Scientist: The target is a DUF1330 domain-containing protein from an unclassified Sphingobium.

Target sequence: MTIYIVSAMDKHDERLYAEYEADAHATFAGHDDIEILAISDHVRAIEGEPPGQRMVLIRAADEAAFDRWYHSPAYQAAKAKRLAASHARFTVMLD

Starting nanobody, numbered sequentially rather than by an antibody scheme: QVQLQESGGGLVQPGGSLRLSCAASGTIKLQSSWGWYRQAPGKERELVASIVLAVNTEYAESVEGRFTISRDNVKNTLYLQMNSLKPEDTAMYYCRDDSSDSWGQGTQVTVSS

A model of the two together, with the target as the first chain:
């Protein structure tokens, strides 16, 4: 069952975040059942308040597909840079 | 299998501009690095510019400030706007999608008076 993951965050170290991105894009190799559908640093509220400066929308074939990628050693190593470079507002699964 | 086709090369005088295009046969995922490489005679192929995650761009030091990479997801096309061209920019320019390890056949850029 297809699921979606939505993240919102504020970056406070743009250089370190870019290093995370360089590491992170490579971690999708071998995970063809995960896809980034949208990513933006220019979040505009239509109603309410923007939940963060940056948002990411991910589609996964199912929760197991997301878990395999998210908990992979390569992504976990990259994630350390993201956590050091940004303040997470949320990361949620829509199932 | 994604196929890439470059266009827009040509002969231009120093100080001139060219816009290269790379048409993809299908969607290039945002998580893939999609970029331009060049190879001058007798030299190794080198990265010119790449884009990943929609907004993360990288430029070779020799072209920064003069070249701009962009992508159009509706047309499945990658662009390289090259301004203030110099003779040292003369090379065959190639488009590459790293997730599929796909290369185009190249387009020649020649900067000469």

All structures and binding effects here are computed, not measured.

The first step changes the binder's V to S at position 52 and N to H at position 56, in CDR2. V52 rests against target H25, and N56 hydrogen-bonds to target E21 on the same helix. Does the pair weaken or strengthen binding?

Colleague: Weakens it, by prediction. No reliable bound arrangement emerges. Losing the nonpolar contact or the hydrogen bond could be responsible.

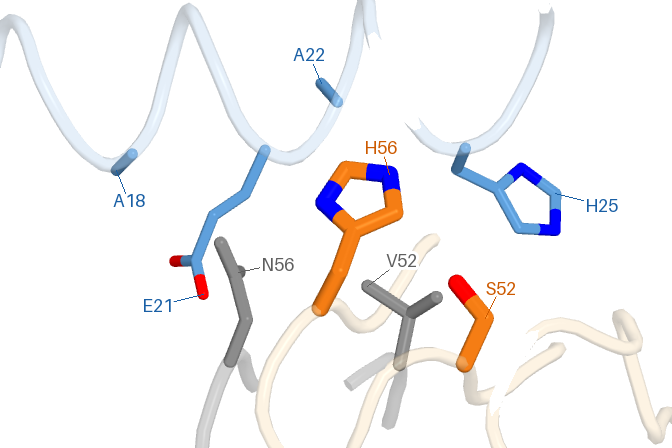
V to S at 52 and N to H at 56 near target A18, E21, A22 and H25, with old side chains gray, new ones orange and target residues blue. Here and below, any dashes link polar atoms that lie close in one sampled model; a bond that most other predictions lack is treated as absent in the text.

Scientist: Next, N to H at position 56 comes with S to L at position 33, in CDR1, where serine grazes target H25. Is this variant going to bind worse?

Colleague: No, about equally in the model, so the starting design remains the current lead. L33 settles against H25, while H56 loses the hydrogen bond and only brushes target A18, E21 and A22. A gain may offset a loss.

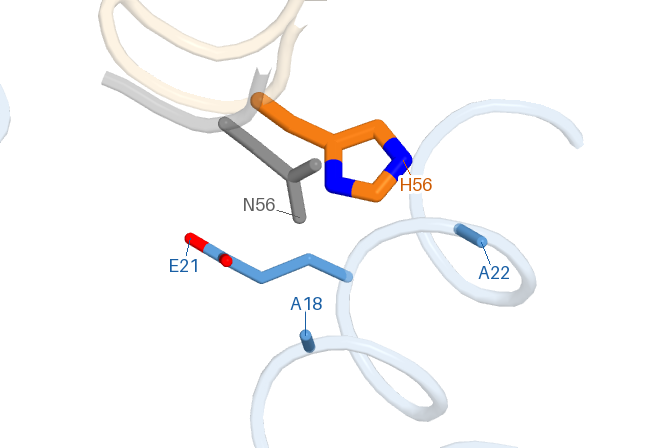
N to H at 56, with target A18, E21 and A22.

Scientist: Take Q to N at position 31, L to P at 53 and N to D at 56. Q31 touches target F28 and hydrogen-bonds to H25 and the backbone of I34 and I36. L53 contacts target E21 and I39, and N56 bonds to E21. Briefly: these mutations and binding?

Colleague: They impair predicted binding severely, leaving no dependable pose. The shorter N31 might not reach the target's strand, but any of the mutations could contribute.

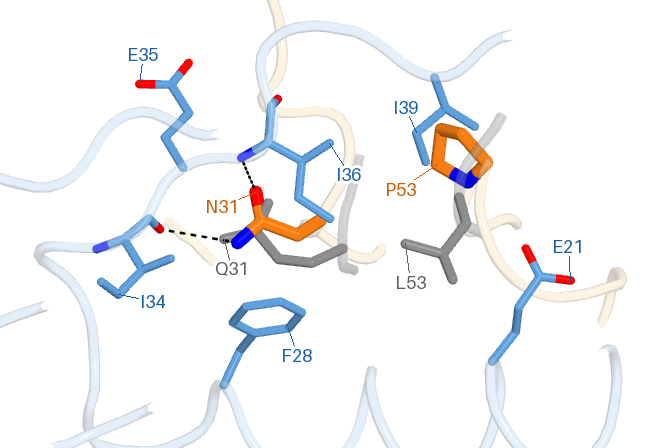
Q to N at 31 and L to P at 53, with target E21, F28, I34, I36 and I39.

Scientist: Does L to P at position 53 alone, replacing the leucine against target E21 and I39, weaken or strengthen binding?

Colleague: Weakens it greatly in the prediction, with no convincing complex. Proline offers less nonpolar reach and restricts the backbone, so it probably disturbs both the packing and the loop.

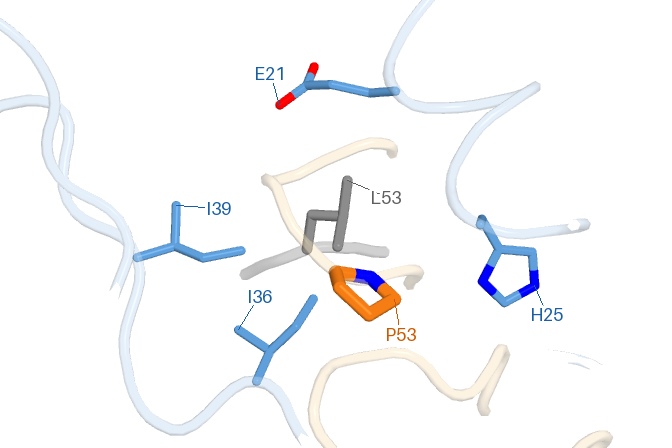
L to P at 53, with target E21, H25, I36 and I39.

Scientist: Binder E58, in CDR2, has no lasting target contact. With E to K at position 58, is the variant going to bind worse?

Colleague: No, it is predicted to bind better and becomes the current lead. K58 makes no lasting contact either, so the contacts don't explain the gain.

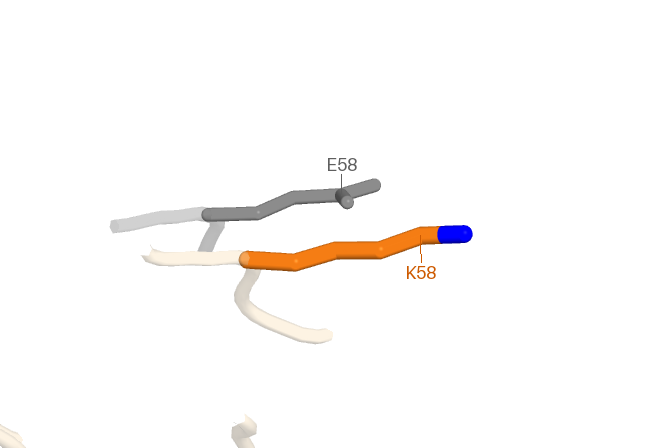
E to K at 58, with no target residue close enough to draw.

Scientist: Now K to Y at position 29, L to R at 30 and L to Y at 53. K29 lies against target E35, L30 against I36 and A38, and L53 against E21, H25 and I39. Their effect on binding?

Colleague: They impair it badly in the model, which cannot place the binder with confidence. One possible cause is putting charged arginine on a nonpolar stretch of strand.

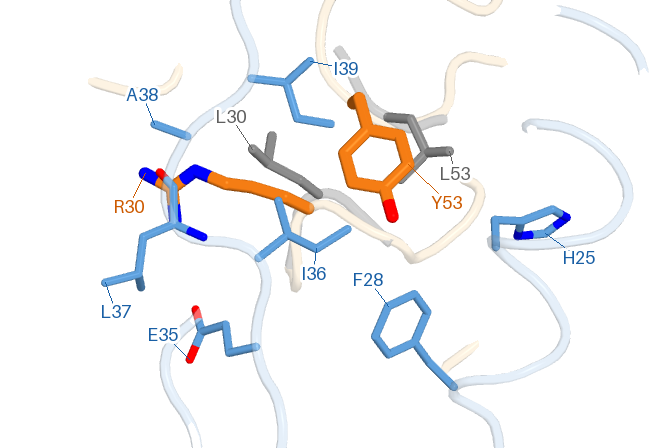
L to Y at 53 and L to R at 30, laid onto the earlier design's pose, with target H25, F28, I36, A38 and I39.

Scientist: Consider L to F at position 53 and V to D at 55. L53 touches target E21, H25 and I39, while V55 skims D41 and R54. Does this weaken or strengthen binding?

Colleague: Strengthens it, by prediction, and both mutations join K58 in the current lead. F53 keeps leucine's contacts and adds target A24, F28 and I36, spanning helix and strand. D55 sits near target E21 and D41, where like charges should repel. The ring therefore seems the likelier source of the gain, though this step doesn't isolate it.

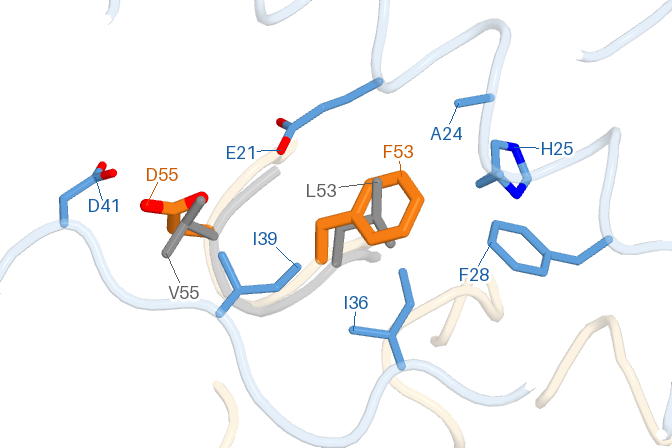
L to F at 53 and V to D at 55, with target E21, A24, H25, F28, I36, I39 and D41.

Scientist: Next are K to R at position 29, S to D at 33 and V to T at 52. K29 contacts target E35, S33 grazes H25, and V52 leans on H25. Is this variant going to bind worse?

Colleague: Yes, far worse in the prediction, without a settled pose. Added polarity beside H25 may be unwelcome, although R29 could also matter.

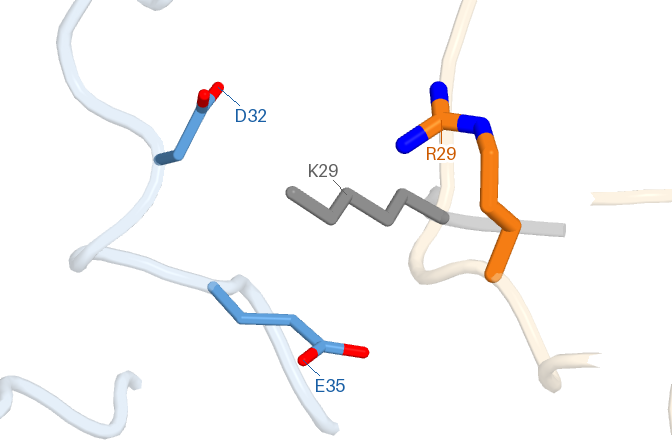
K to R at 29, laid onto the earlier design's pose, with target D32 and E35.

Scientist: Then K to Y at position 29, F to I at 53 and N to V at 56. K29 meets target E35, F53 bridges helix and strand, and N56 hydrogen-bonds to target E21 and the A18 backbone. Briefly, what happens to binding?

Colleague: Predicted binding falls sharply, and the placement is uncertain. Valine's side chain cannot hydrogen-bond and isoleucine covers less surface than the ring, both plausible costs.

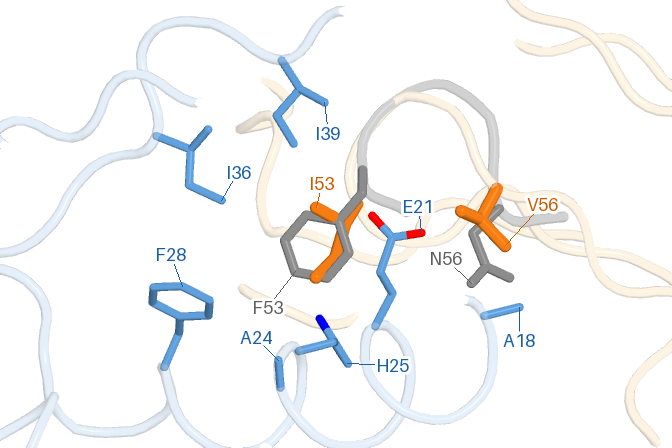
F to I at 53 and N to V at 56, with target A18, E21, H25, F28, I36 and I39.

Scientist: Neither binder A54 nor S99, in CDR3, touches the target consistently. Do A to V at position 54 and S to K at 99 weaken or strengthen binding?

Colleague: Neither; predicted binding is steady, and the current lead stays. V54 reaches target I39, while K99 forms a salt bridge with D32 and a hydrogen bond to the F28 backbone. Binder L30, Q31 and D98 also gain contacts, but F53 loses target A24 and I36, which may cancel the benefit.

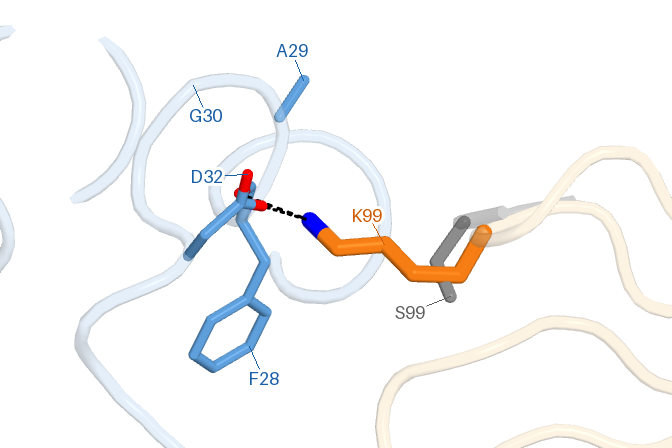
S to K at 99, with target F28, A29, G30 and D32.

Scientist: Take K to R at position 29, F to D at 53 and D to W at 55. K29 touches target E35, F53 covers the patch around I36 and I39, and D55 lies near E21 and D41. Is this variant going to bind worse?

Colleague: Yes, much worse, by prediction, with no trustworthy pose. Aspartate at 53 would bring negative charge onto a largely nonpolar patch beside E21, making it a reasonable suspect.

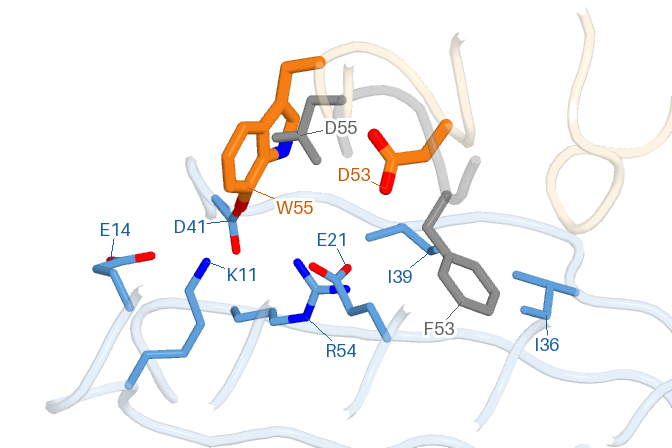
F to D at 53 and D to W at 55, with target E21, I36, I39, D41 and R54.

Scientist: V to S at position 52 and N to Y at 56 replace the valine against target H25 and the asparagine bonded to A18 and E21. In short, the effect on binding?

Colleague: A large predicted loss, and no clear docking position. Serine offers little nonpolar surface, and tyrosine may be too bulky to reproduce asparagine's hydrogen bonds.

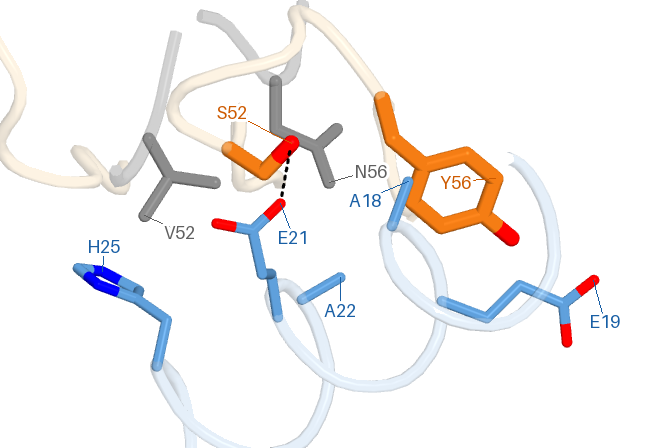
V to S at 52 and N to Y at 56, with target A18, E21, A22 and H25.

Scientist: Now L to F at position 30, S to Y at 33 and V to M at 52. L30 sits on target I36 and A38, while S33 brushes H25 and V52 presses against it. Do these weaken or strengthen binding?

Colleague: They weaken it in the model. Yet F30 adds target L37 and I39, Y33 rests on H25, M52 adds E21, and binder D55 forms a salt bridge with target R54. F53 loses target A24, but the contacts don't clearly explain the decline.

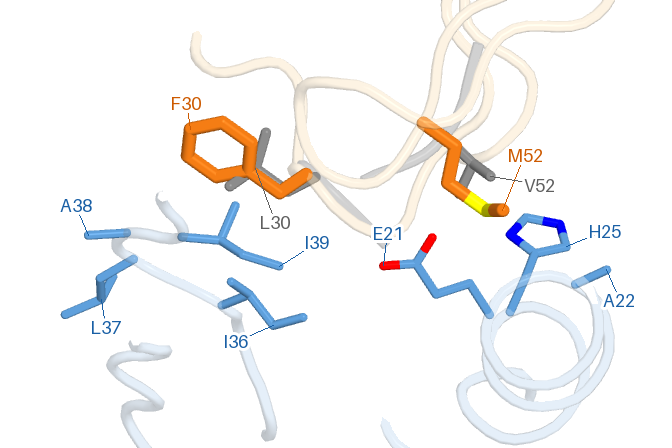
L to F at 30 and V to M at 52, with target E21, H25, I36, L37, A38 and I39.

Scientist: Consider I to V at position 28, S to V at 33 and A to V at 54. I28 and A54 lack stable target contacts, and S33 only skims H25. Is this variant going to bind worse?

Colleague: No, better, according to the prediction, and it becomes the current lead. V33 fits against target H25 and V54 against I39, while V28 still has no steady partner. Compact nonpolar groups plausibly fill gaps, but no single mutation can take the credit.

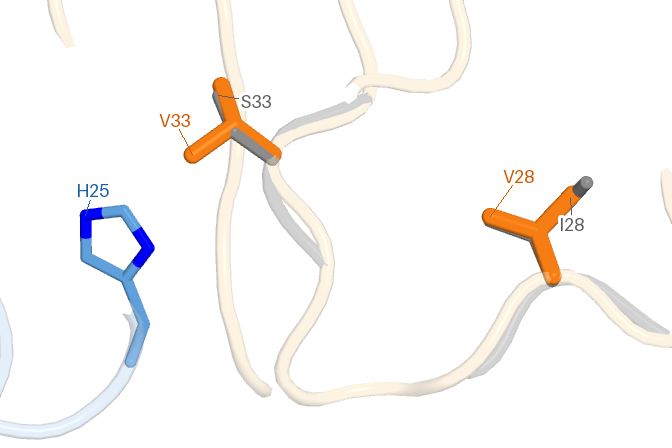
S to V at 33 and I to V at 28, with target H25.

Scientist: Next, L to G at position 30, Q to R at 31 and V to Y at 52. L30 now covers target I36, A38 and I39. Q31 touches F28 and bonds to the I34 and I36 backbone, and V52 meets H25. Briefly: these mutations and binding?

Colleague: They impair it heavily in the model, and no reliable complex forms. Glycine removes the side chain lying on the strand, and arginine probably cannot copy glutamine's hydrogen bonding. Tyrosine might also crowd H25.

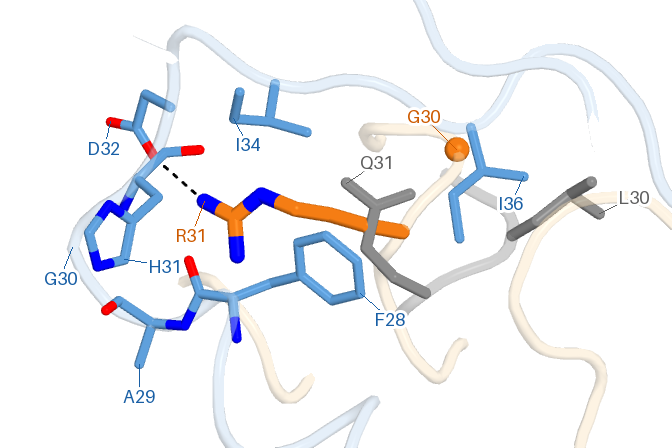
L to G at 30 and Q to R at 31, with target F28, D32, I34 and I36.

Scientist: What about L to F at position 30, V to I at 33 and F to S at 53? L30 lies on the target's strand, V33 on H25, and F53 on E21, H25, I36 and I39. Does binding weaken or strengthen?

Colleague: It is predicted to weaken greatly. F30 still contacts the strand and adds a backbone hydrogen bond to H25, which I33 also touches. But S53 merely grazes target E21, and binder V54 loses I39. Removing the ring likely outweighs the contacts gained, including those at binder Q31 and V52.

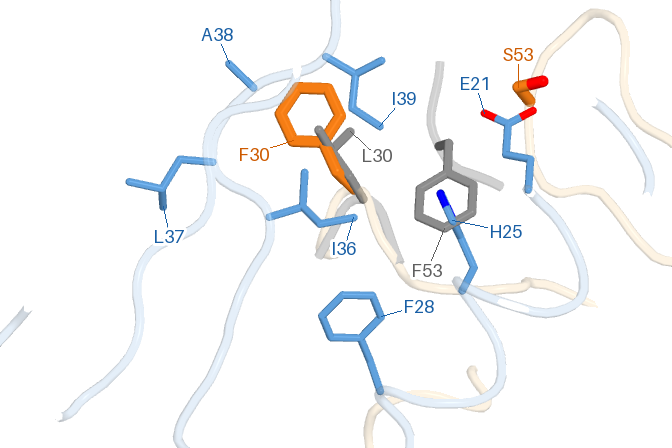
L to F at 30 and F to S at 53, with target E21, H25, I36, L37, A38 and I39.

Scientist: L to S at position 30 and F to W at 53 replace the leucine on target I36, A38 and I39 and the ring between helix and strand. Is this variant going to bind worse?

Colleague: Yes, far worse by prediction, with the pose unresolved. Serine gives up nonpolar surface and tryptophan may be too large, but their effects can't be separated.

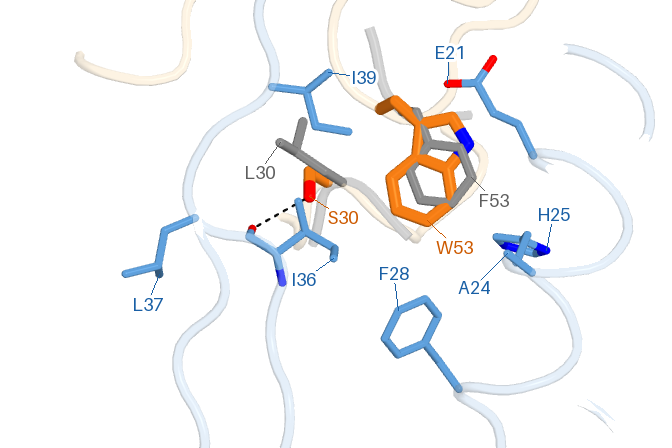
L to S at 30 and F to W at 53, with target E21, H25, F28, I36, L37 and I39.

Scientist: Which design comes out best overall?

Colleague: The one carrying V28, V33, F53, V54, D55 and K58. It is predicted to bind far better than the start, with moderate confidence in its modelled interface.

Its sequence: QVQLQESGGGLVQPGGSLRLSCAASGTVKLQSVWGWYRQAPGKERELVASIVFVDNTKYAESVEGRFTISRDNVKNTLYLQMNSLKPEDTAMYYCRDDSSDSWGQGTQVTVSS

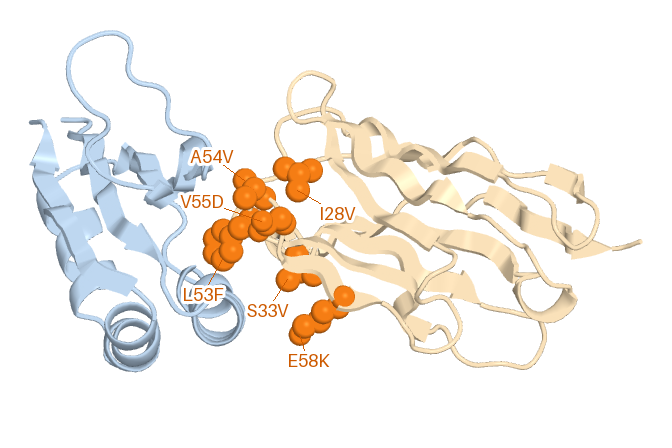
The whole final complex, with the target pale blue, the binder pale orange and side chains that differ from the start as orange spheres.

Scientist: What does this target want from a binder?

Colleague: The predictions favor CDR1 and CDR2 covering the target's helix around E21 and H25 and its strand from I34 to I39. Phenylalanine at binder position 53 spans both. Leucine at 30 and valine at 54 lie on the strand, and valines at 33 and 52 meet H25. Q31 supplies hydrogen bonds to the strand's backbone and N56 to the helix, while K29 rests against target E35. Lysine at 58 is favored for no evident structural reason, and D55 is carried along without proof that it helps.

The predictions argue most directly against proline at 53. From combined mutations, and so less certainly, they also disfavor small polar or charged residues at 30 and 53, polar or bulky ones at 52, and replacing K29, Q31 or N56. Extra contacts alone do not guarantee better predicted binding.